User: What is the target, and where is its site?

Model: It is a LytTR family transcriptional regulator from Hymenobacteraceae, possibly just one domain. The site is a largely hydrophobic helical surface with a strand alongside.

User: Here is the target: MNQPQVKLGEKPQITTTLEEIFTTEAGTVYQCDKRNRLLVDFAGAVTILKVETFLRLKKAVDSIDLGNMATNPLRCSDYELITVCGCDKLYVLTVSEIFAFRELLGGAKFTLQLNSMLHECLSAQAV

And the starting minibinder: SGRPMTEKERQEQADFIRRKMLELAYWLLKNPKVPRKEFKKKYDSVLPKKDREMIKKNTPEAGREILLDKLEQLASDHREELRNQ

In silico complex, binder last:
């Protein structure tokens, strides 16, 4: 089923296209204009990242010790602070939000890896 | 049908194939113990014959078996990554 593009209030942008990469209840990752830039929308916090920065963010989020965060009575806060070089967002997240972020970033990485593999396999046919 | 495809037509076919391979990959994630024979049947059902022949003809080093091997490896790596979190 084809849907028309939303027309209200939008300017033509011939250099910016968004392809949905992966979506969850917590957000969506898009690929921008095929220059290896990604738009990450997590719960309304939106940032645009190079692929390298996206992978760095994913590694940082994946490395958080959720067991310690959830059970250690010596912690000062129920939140974890997350930022990486090249990202303009500072994330302040609970354990449950970190699980949601991991799901979003993990699914996005899987989809990006698949797209990259398919591009290599099919590039002899496509321009 | 006998004429060469235009550049636009080639891109549309590649986009279609990509979407179908995404569908196949997510199906594979949901079916981790599927035998290779059933995986091959699913590939055949997801892609029309003309698109499968185009892949075979125009992907000399990646043929069908290599593509399916890469899909299985990607799914396996993803599941292992989740298990280690």
């Amino acid at each position: 089923m084809n849907q028309p593009q939303v027309k209200l209030g939008e300017k033509p942008q011939i250099t910016t296209t968004l392809e949905e990469i992966f979506t969850t209840e917590a957000g969506t990752v898009y690929q921008c204009d095929k220059r290896n830039r990604l738009l990450v929308d997590f719960a309304g916090a939106v940032t645009i990242l190079k692929v390298e920065t996206f992978l760095r963010l994913k590694k940082a989020v994946d490395s958080i010790d959720l067991g310690n965060m959830a059970t250690n009575p010596l912690r000062c806060s129920d939140y974890e602070l997350i930022t990486v070089c090249g990202c303009d967002k500072l994330y302040v997240l609970t354990v449950s939000e970190i699980f949601a972020f991991r799901e979003l970033l993990g699914g996005a990485k899987f989809t990006l890896q698949l797209n990259s593999m398919l591009h290599e396999c099919l590039s002899a046919q496509a321009v | 049908s006998g004429r060469p495809m235009t550049e636009k037509e080639r891109q549309e076919q590649a986009d279609f194939i990509r979407r179908k391979m995404l569908e196949l990959a997510y199906w594979l994630l949901k079916n981790p113990k599927v035998p290779r024979k059933e995986f091959k049947k699913k590939y055949d059902s997801v892609l029309p014959k003309k698109d499968r022949e185009m892949i075979k003809k125009n992907t000399p080093e990646a043929g069908r078996e290599i593509l399916l091997d890469k899909l299985e490896q990607l799914a396996s790596d993803h599941r292992e990554e989740l298990r280690n979190q």

Model: All structures and outcomes here are computed, with no affinity measured. Each step mutates the incumbent, the best binder so far.

User: With leucine in place of Glu7, tryptophan in place of Gln11 and aspartate in place of Gln85, would you call the binder stronger or weaker?

Model: Much weaker, as predicted, with no reliable pose. Only Gln85, at the tail, has steady contacts beforehand, hydrogen-bonding to target Asp62. Aspartate might repel that acid, though the mutations aren't tested separately.

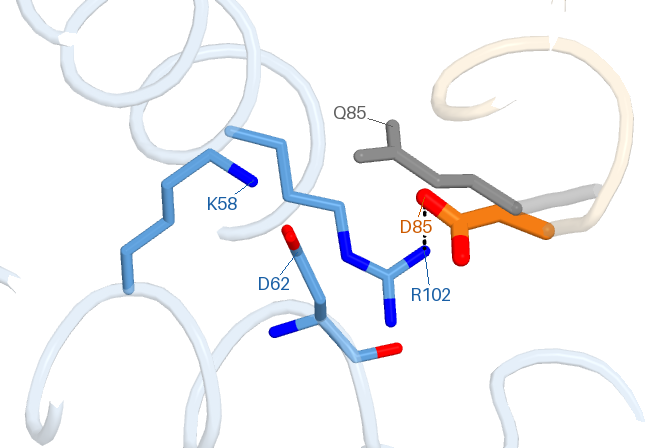
Aspartate in place of Gln85 near target Lys58, Asp62 and Arg102, with the old side chain gray, the new orange and the target blue. In every panel, a dashed line is a polar contact in that particular model; the text follows the consensus of the predictions, so the two can differ.

User: How's binding affected by phenylalanine in place of Met54, isoleucine in place of Thr59 and tyrosine in place of Leu74?

Model: Very negatively, in the prediction. Leu74, on the fourth helix, lies against target Phe110, Gln113 and Leu114. Tyrosine keeps only Phe110 and the binder shifts, perhaps from crowding. Binder Phe54 reaches target Leu122, while Ile59 preserves the contact with target Cys121.

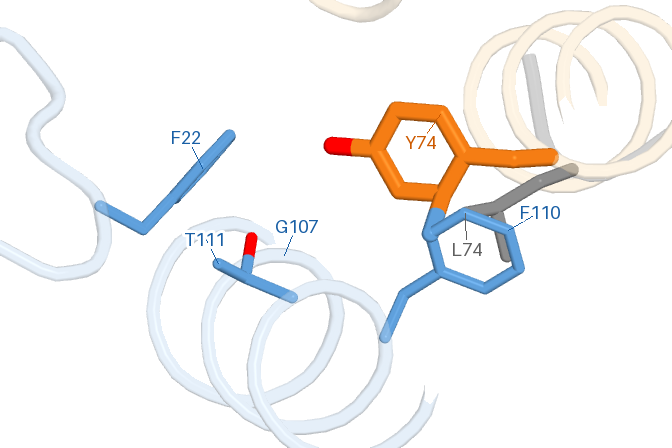
Tyrosine in place of Leu74, with target Phe22, Phe110 and Thr111.

User: Is tryptophan in place of Tyr26, tyrosine in place of Leu67 and arginine in place of Glu81 an upgrade?

Model: No, it's a large predicted downgrade, without a dependable pose. Glu81 pairs with target Lys58 and Lys109, which arginine could repel. Bigger rings may also fit poorly where Tyr26 meets target Phe22 and Phe110, and Leu67 meets target Met117.

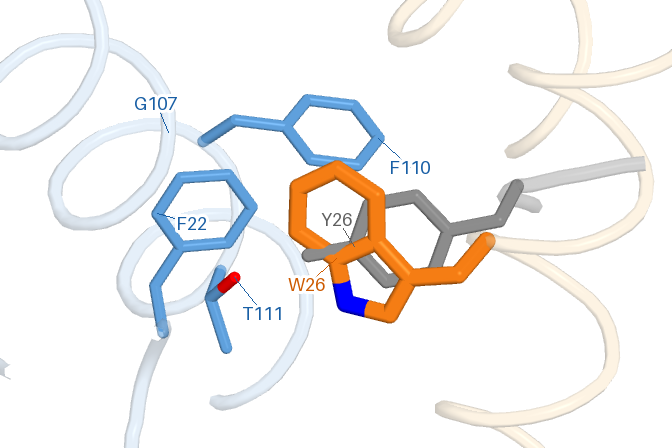
Tryptophan in place of Tyr26, with target Phe22, Phe110 and Thr111.

User: Stronger or weaker with serine in place of Arg18, valine in place of Ala25 and lysine in place of Leu74?

Model: Far weaker in the model, with the placement uncertain. Ala25 and Leu74 both cover target Phe110 and Leu114, where a charge is plausibly costly. Serine also cannot reproduce Arg18's salt bridge to target Glu19.

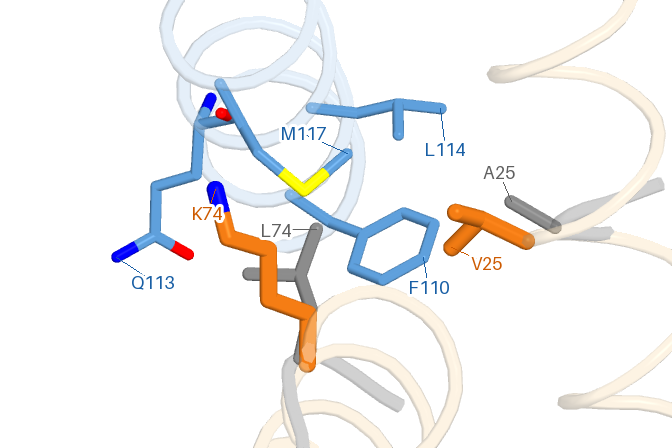
Lysine in place of Leu74 and valine in place of Ala25, with target Phe110 and Leu114.

User: How's binding affected by glutamate in place of Gln11, methionine in place of Ile17 and asparagine in place of Arg18?

Model: Very negatively, by prediction. Along the first helix, position 11 still lacks steady contacts and methionine keeps target Leu122. Asparagine trades arginine's contacts with target Glu19 and Leu118 for a hydrogen bond to Asn115, possibly a poor exchange.

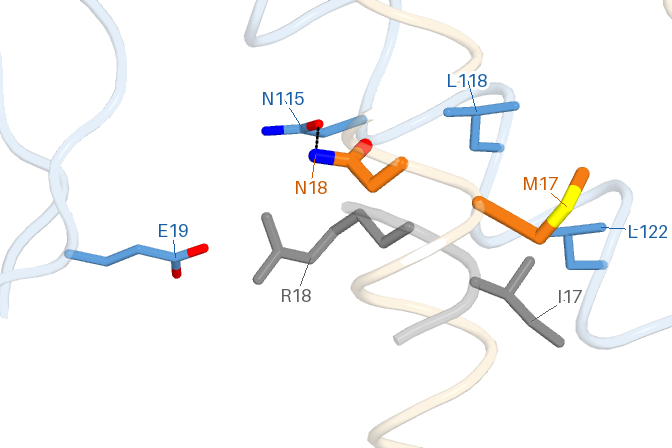
Asparagine in place of Arg18 and methionine in place of Ile17, with target Glu19, Asn115 and Leu122.

User: Is asparagine in place of Gly63 with phenylalanine in place of His78 an upgrade?

Model: Yes, it's a predicted upgrade, and becomes the incumbent. Phenylalanine keeps histidine's contacts with target Gly106 and Phe110, adding Phe22 and Gly107. Glycines leave room for a nonpolar ring to lie close, a likely explanation, although Asn63, without steady contacts here, could contribute.

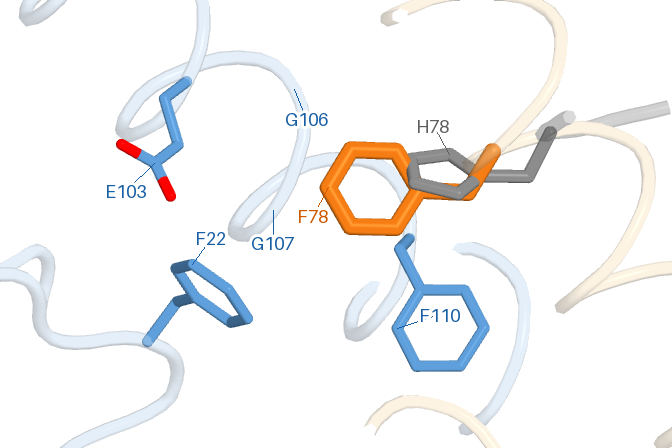
Phenylalanine in place of His78, with target Phe22, Gly106, Gly107 and Phe110.

User: Stronger or weaker with lysine in place of Arg19, arginine in place of Tyr26 and glutamine in place of Leu29?

Model: Much weaker, computationally, with no trustworthy pose. Arg19 has no steady partner, but Tyr26 and Leu29 both rest on target Phe110, and tyrosine hydrogen-bonds to target Thr111 and the Ile21 backbone. The replacements are more polar, but the cause is unclear.

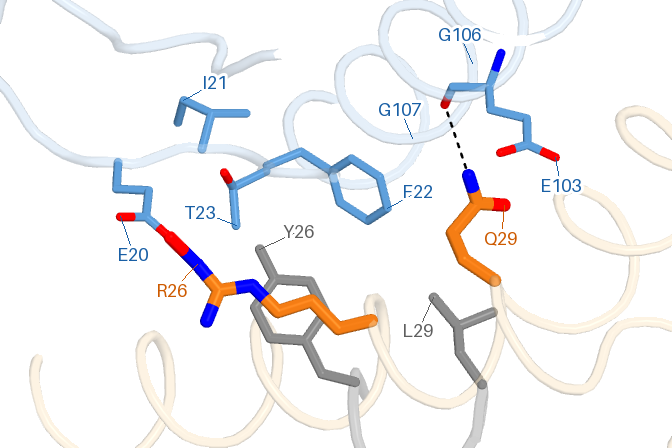
Arginine in place of Tyr26 and glutamine in place of Leu29, with target Phe22, Thr23 and Glu103.

User: How's binding affected by serine in place of Ala14 and glutamine in place of Leu29?

Model: Very negatively, says the prediction, which finds no convincing pose. Ala14 only grazes target Leu122, and Leu29 covers target Phe110. Both positions turn polar, and their effects can't be separated.

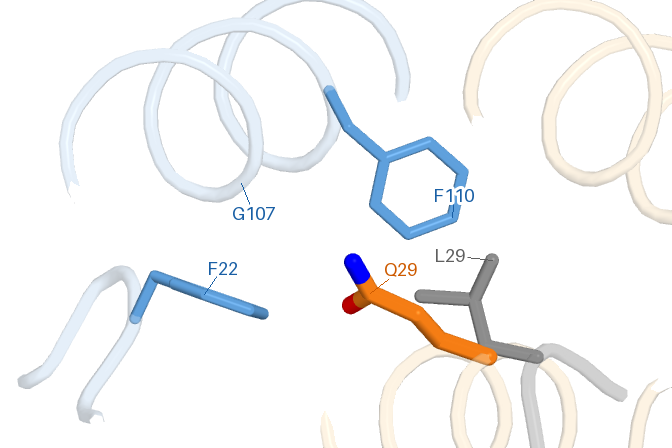
Glutamine in place of Leu29, with target Phe22, Gly107 and Phe110.

User: Is serine in place of Ala14, arginine in place of Tyr26 and glutamine in place of Leu29 an upgrade?

Model: No, it's a steep predicted downgrade. Adding arginine to the previous pair removes the ring lying against target Phe22 and Phe110, and the placement remains unresolved.

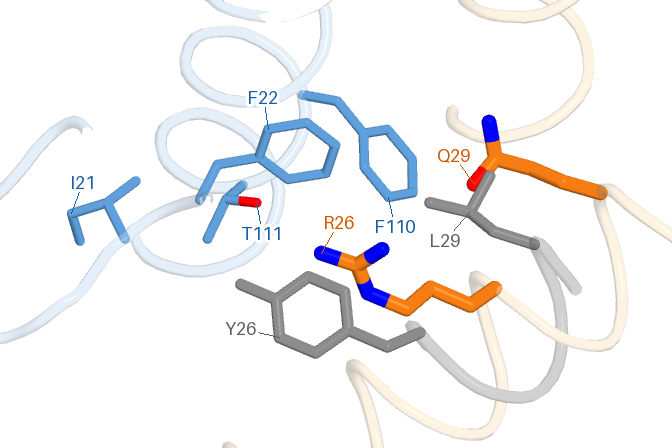
Arginine in place of Tyr26 and glutamine in place of Leu29, with target Ile21, Phe22 and Phe110.

User: Stronger or weaker with isoleucine in place of both Leu74 and Ala75, and leucine in place of Phe78?

Model: Far weaker as modelled, with no settled pose. All three original residues touch target Phe110, Ala75 only lightly. The replacements remain hydrophobic, so shape may matter: isoleucine branches nearer the backbone, and leucine lacks a flat ring.

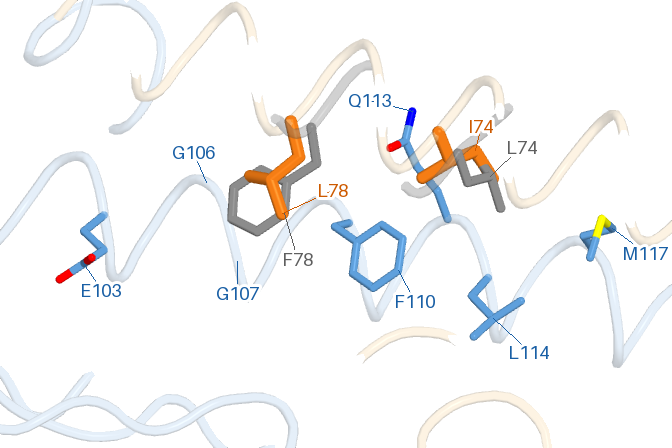
Isoleucine in place of Leu74 and leucine in place of Phe78, with target Gly106, Phe110 and Leu114.

User: How's binding affected by just arginine in place of Tyr26 and glutamine in place of Leu29?

Model: Negatively, in the prediction. The binder shifts, and arginine merely brushes target Phe22, losing tyrosine's hydrogen bonds. Glutamine keeps target Phe110 and bonds to the Gly107 backbone. The milder drop suggests that binder Lys19 and Ser14 each add harm to this pair.

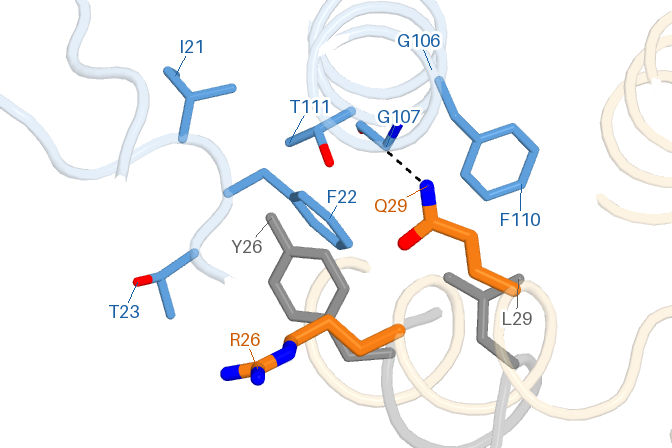
Arginine in place of Tyr26 and glutamine in place of Leu29, with target Phe22, Gly107 and Phe110.

User: Is valine in place of Leu29, lysine in place of Pro60 and tryptophan in place of Phe78 an upgrade?

Model: No, it's a large predicted downgrade. Tryptophan keeps phenylalanine's partners, and position 60, in a loop, has none either way. The shorter valine loses target Phe110, and binder Leu71 loses target Leu114, suggesting looser packing.

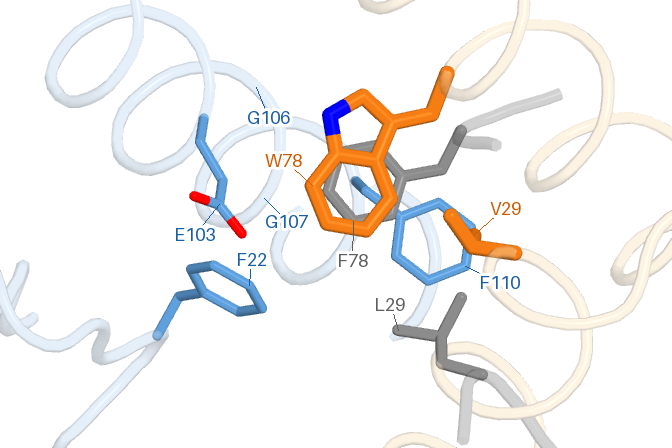
Tryptophan in place of Phe78 and valine in place of Leu29, with target Phe22, Gly107 and Phe110.

User: Stronger or weaker with arginine in place of Tyr26, glutamine in place of Leu29 and asparagine in place of Lys50?

Model: Much stronger by prediction, so all three carry forward. In a shifted pose, Arg26 and Gln29 leave target Phe110 and hydrogen-bond to the backbones of target Thr23 and Glu103, respectively. Binder Ala14 and Ile17 take over target Leu118. Asn50 alone distinguishes this from the weaker double mutant, yet has no steady target contact, so contacts don't explain its effect.

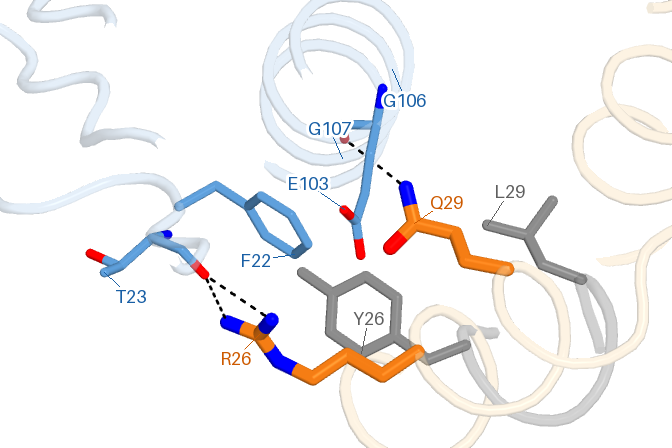
Arginine in place of Tyr26 and glutamine in place of Leu29, with target Phe22, Thr23 and Glu103.

User: How's binding affected by leucine in place of Gln13 and asparagine in place of Lys70?

Model: It isn't, really, as predicted, so the incumbent stays. Position 13 still meets target Leu122 and position 70 target Met117, suggesting that both accept different chemistries.

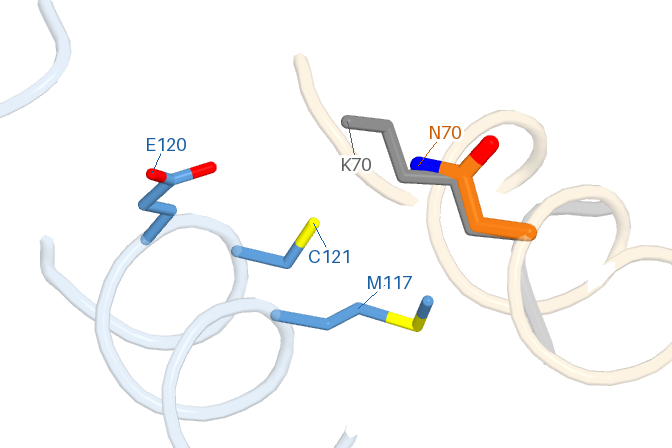
Asparagine in place of Lys70, with target Met117, Glu120 and Cys121.

User: Is lysine in place of Leu22, alanine in place of Leu71 and glutamine in place of Glu81 an upgrade?

Model: No, it's a predicted sideways move and isn't kept. Lysine loses target Phe110 but retains Phe22 and Thr111 and bonds to the Ile21 backbone. Alanine hardly reaches target Met117. Glutamine gives up the salt bridge to target Lys58 but also the repulsion from Asp62, so gains and losses may cancel.

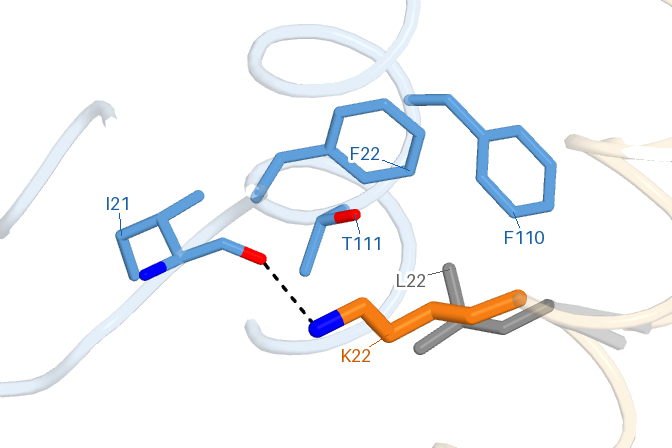
Lysine in place of Leu22, with target Ile21, Phe22 and Thr111.

User: Stronger or weaker with methionine in place of Arg18 and tryptophan in place of both Asn63 and Leu67?

Model: Far weaker in the model, with no credible pose. In the incumbent, Arg18 hydrogen-bonds to target Asn115, Asn63 bonds to the target Cys121 backbone, and Leu67 sits against target Met117 and Cys121. Methionine cannot supply arginine's bond, and two tryptophans may overcrowd the patch.

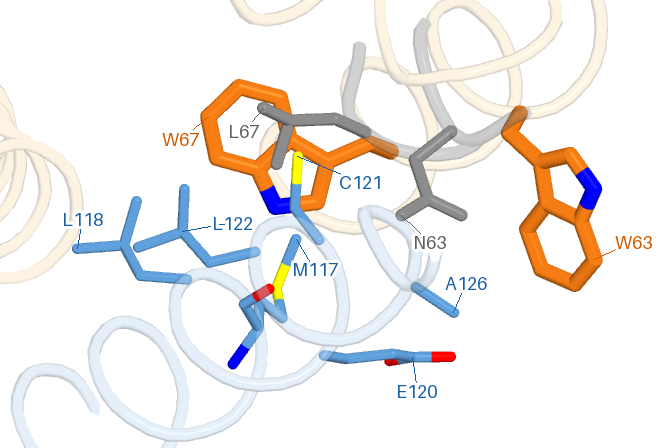
Tryptophan in place of Asn63 and Leu67, with target Met117 and Cys121.

User: How's binding affected by glutamine in place of Leu22 and aspartate in place of Asn63?

Model: Very negatively, as computed. The binder shifts, and glutamine leaves target Phe22, Phe110 and Thr111 for Leu114 and Asn115. Aspartate loses target Cys121, plausibly because it lacks asparagine's hydrogen-bond donor. Either mutation could be responsible.

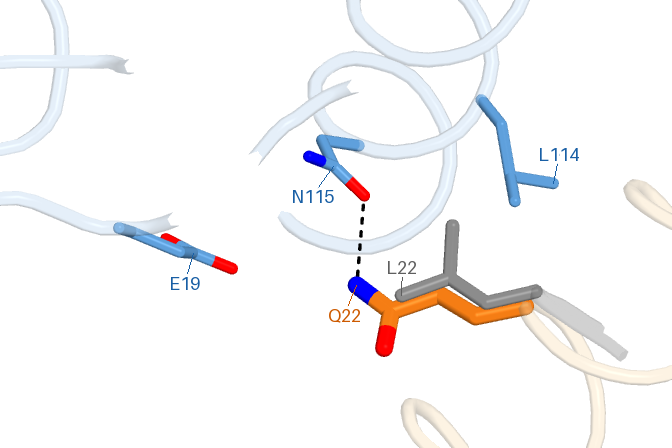
Glutamine in place of Leu22, with target Glu19, Leu114 and Asn115.

User: Which design is best overall, and what does this target want?

Model: The best carries Arg26, Gln29, Asn50, Asn63 and Phe78, and is predicted to bind far better than the start: SGRPMTEKERQEQADFIRRKMLELARWLQKNPKVPRKEFKKKYDSVLPKNDREMIKKNTPEANREILLDKLEQLASDFREELRNQ

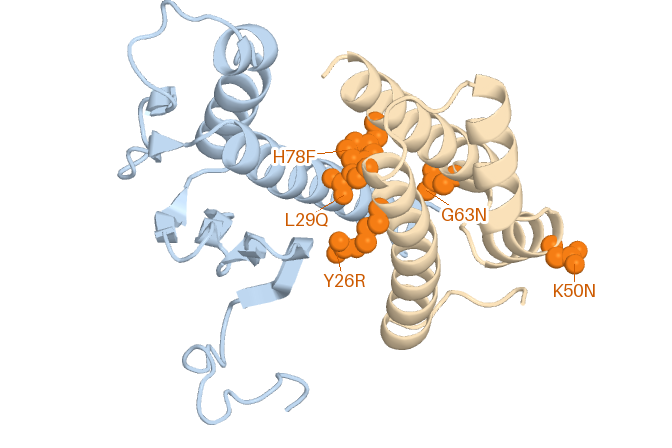
The final complex, with the target pale blue, the binder pale orange and the changed side chains as orange spheres.

The predictions favor hydrophobic cover along target Phe110, Leu114, Met117 and Leu118. On the binder, that means leucine at 67 and 74, phenylalanine at 78 beside target Gly106, small alanines at 14 and 25, and nonpolar Ile17 and Met21. Around that core, they favor hydrogen-bond donors: Arg18, Asn63, and Arg26 with Gln29, a pair that helps only alongside Asn50. Positions 13, 70, 71 and 81 show some tolerance.

They disfavor replacing Arg18 or Leu74, bulky rings at 63 and 67, serine at 14, and aspartate at 63 or 85. Most of these warnings come from combined mutations, so individual blame remains uncertain.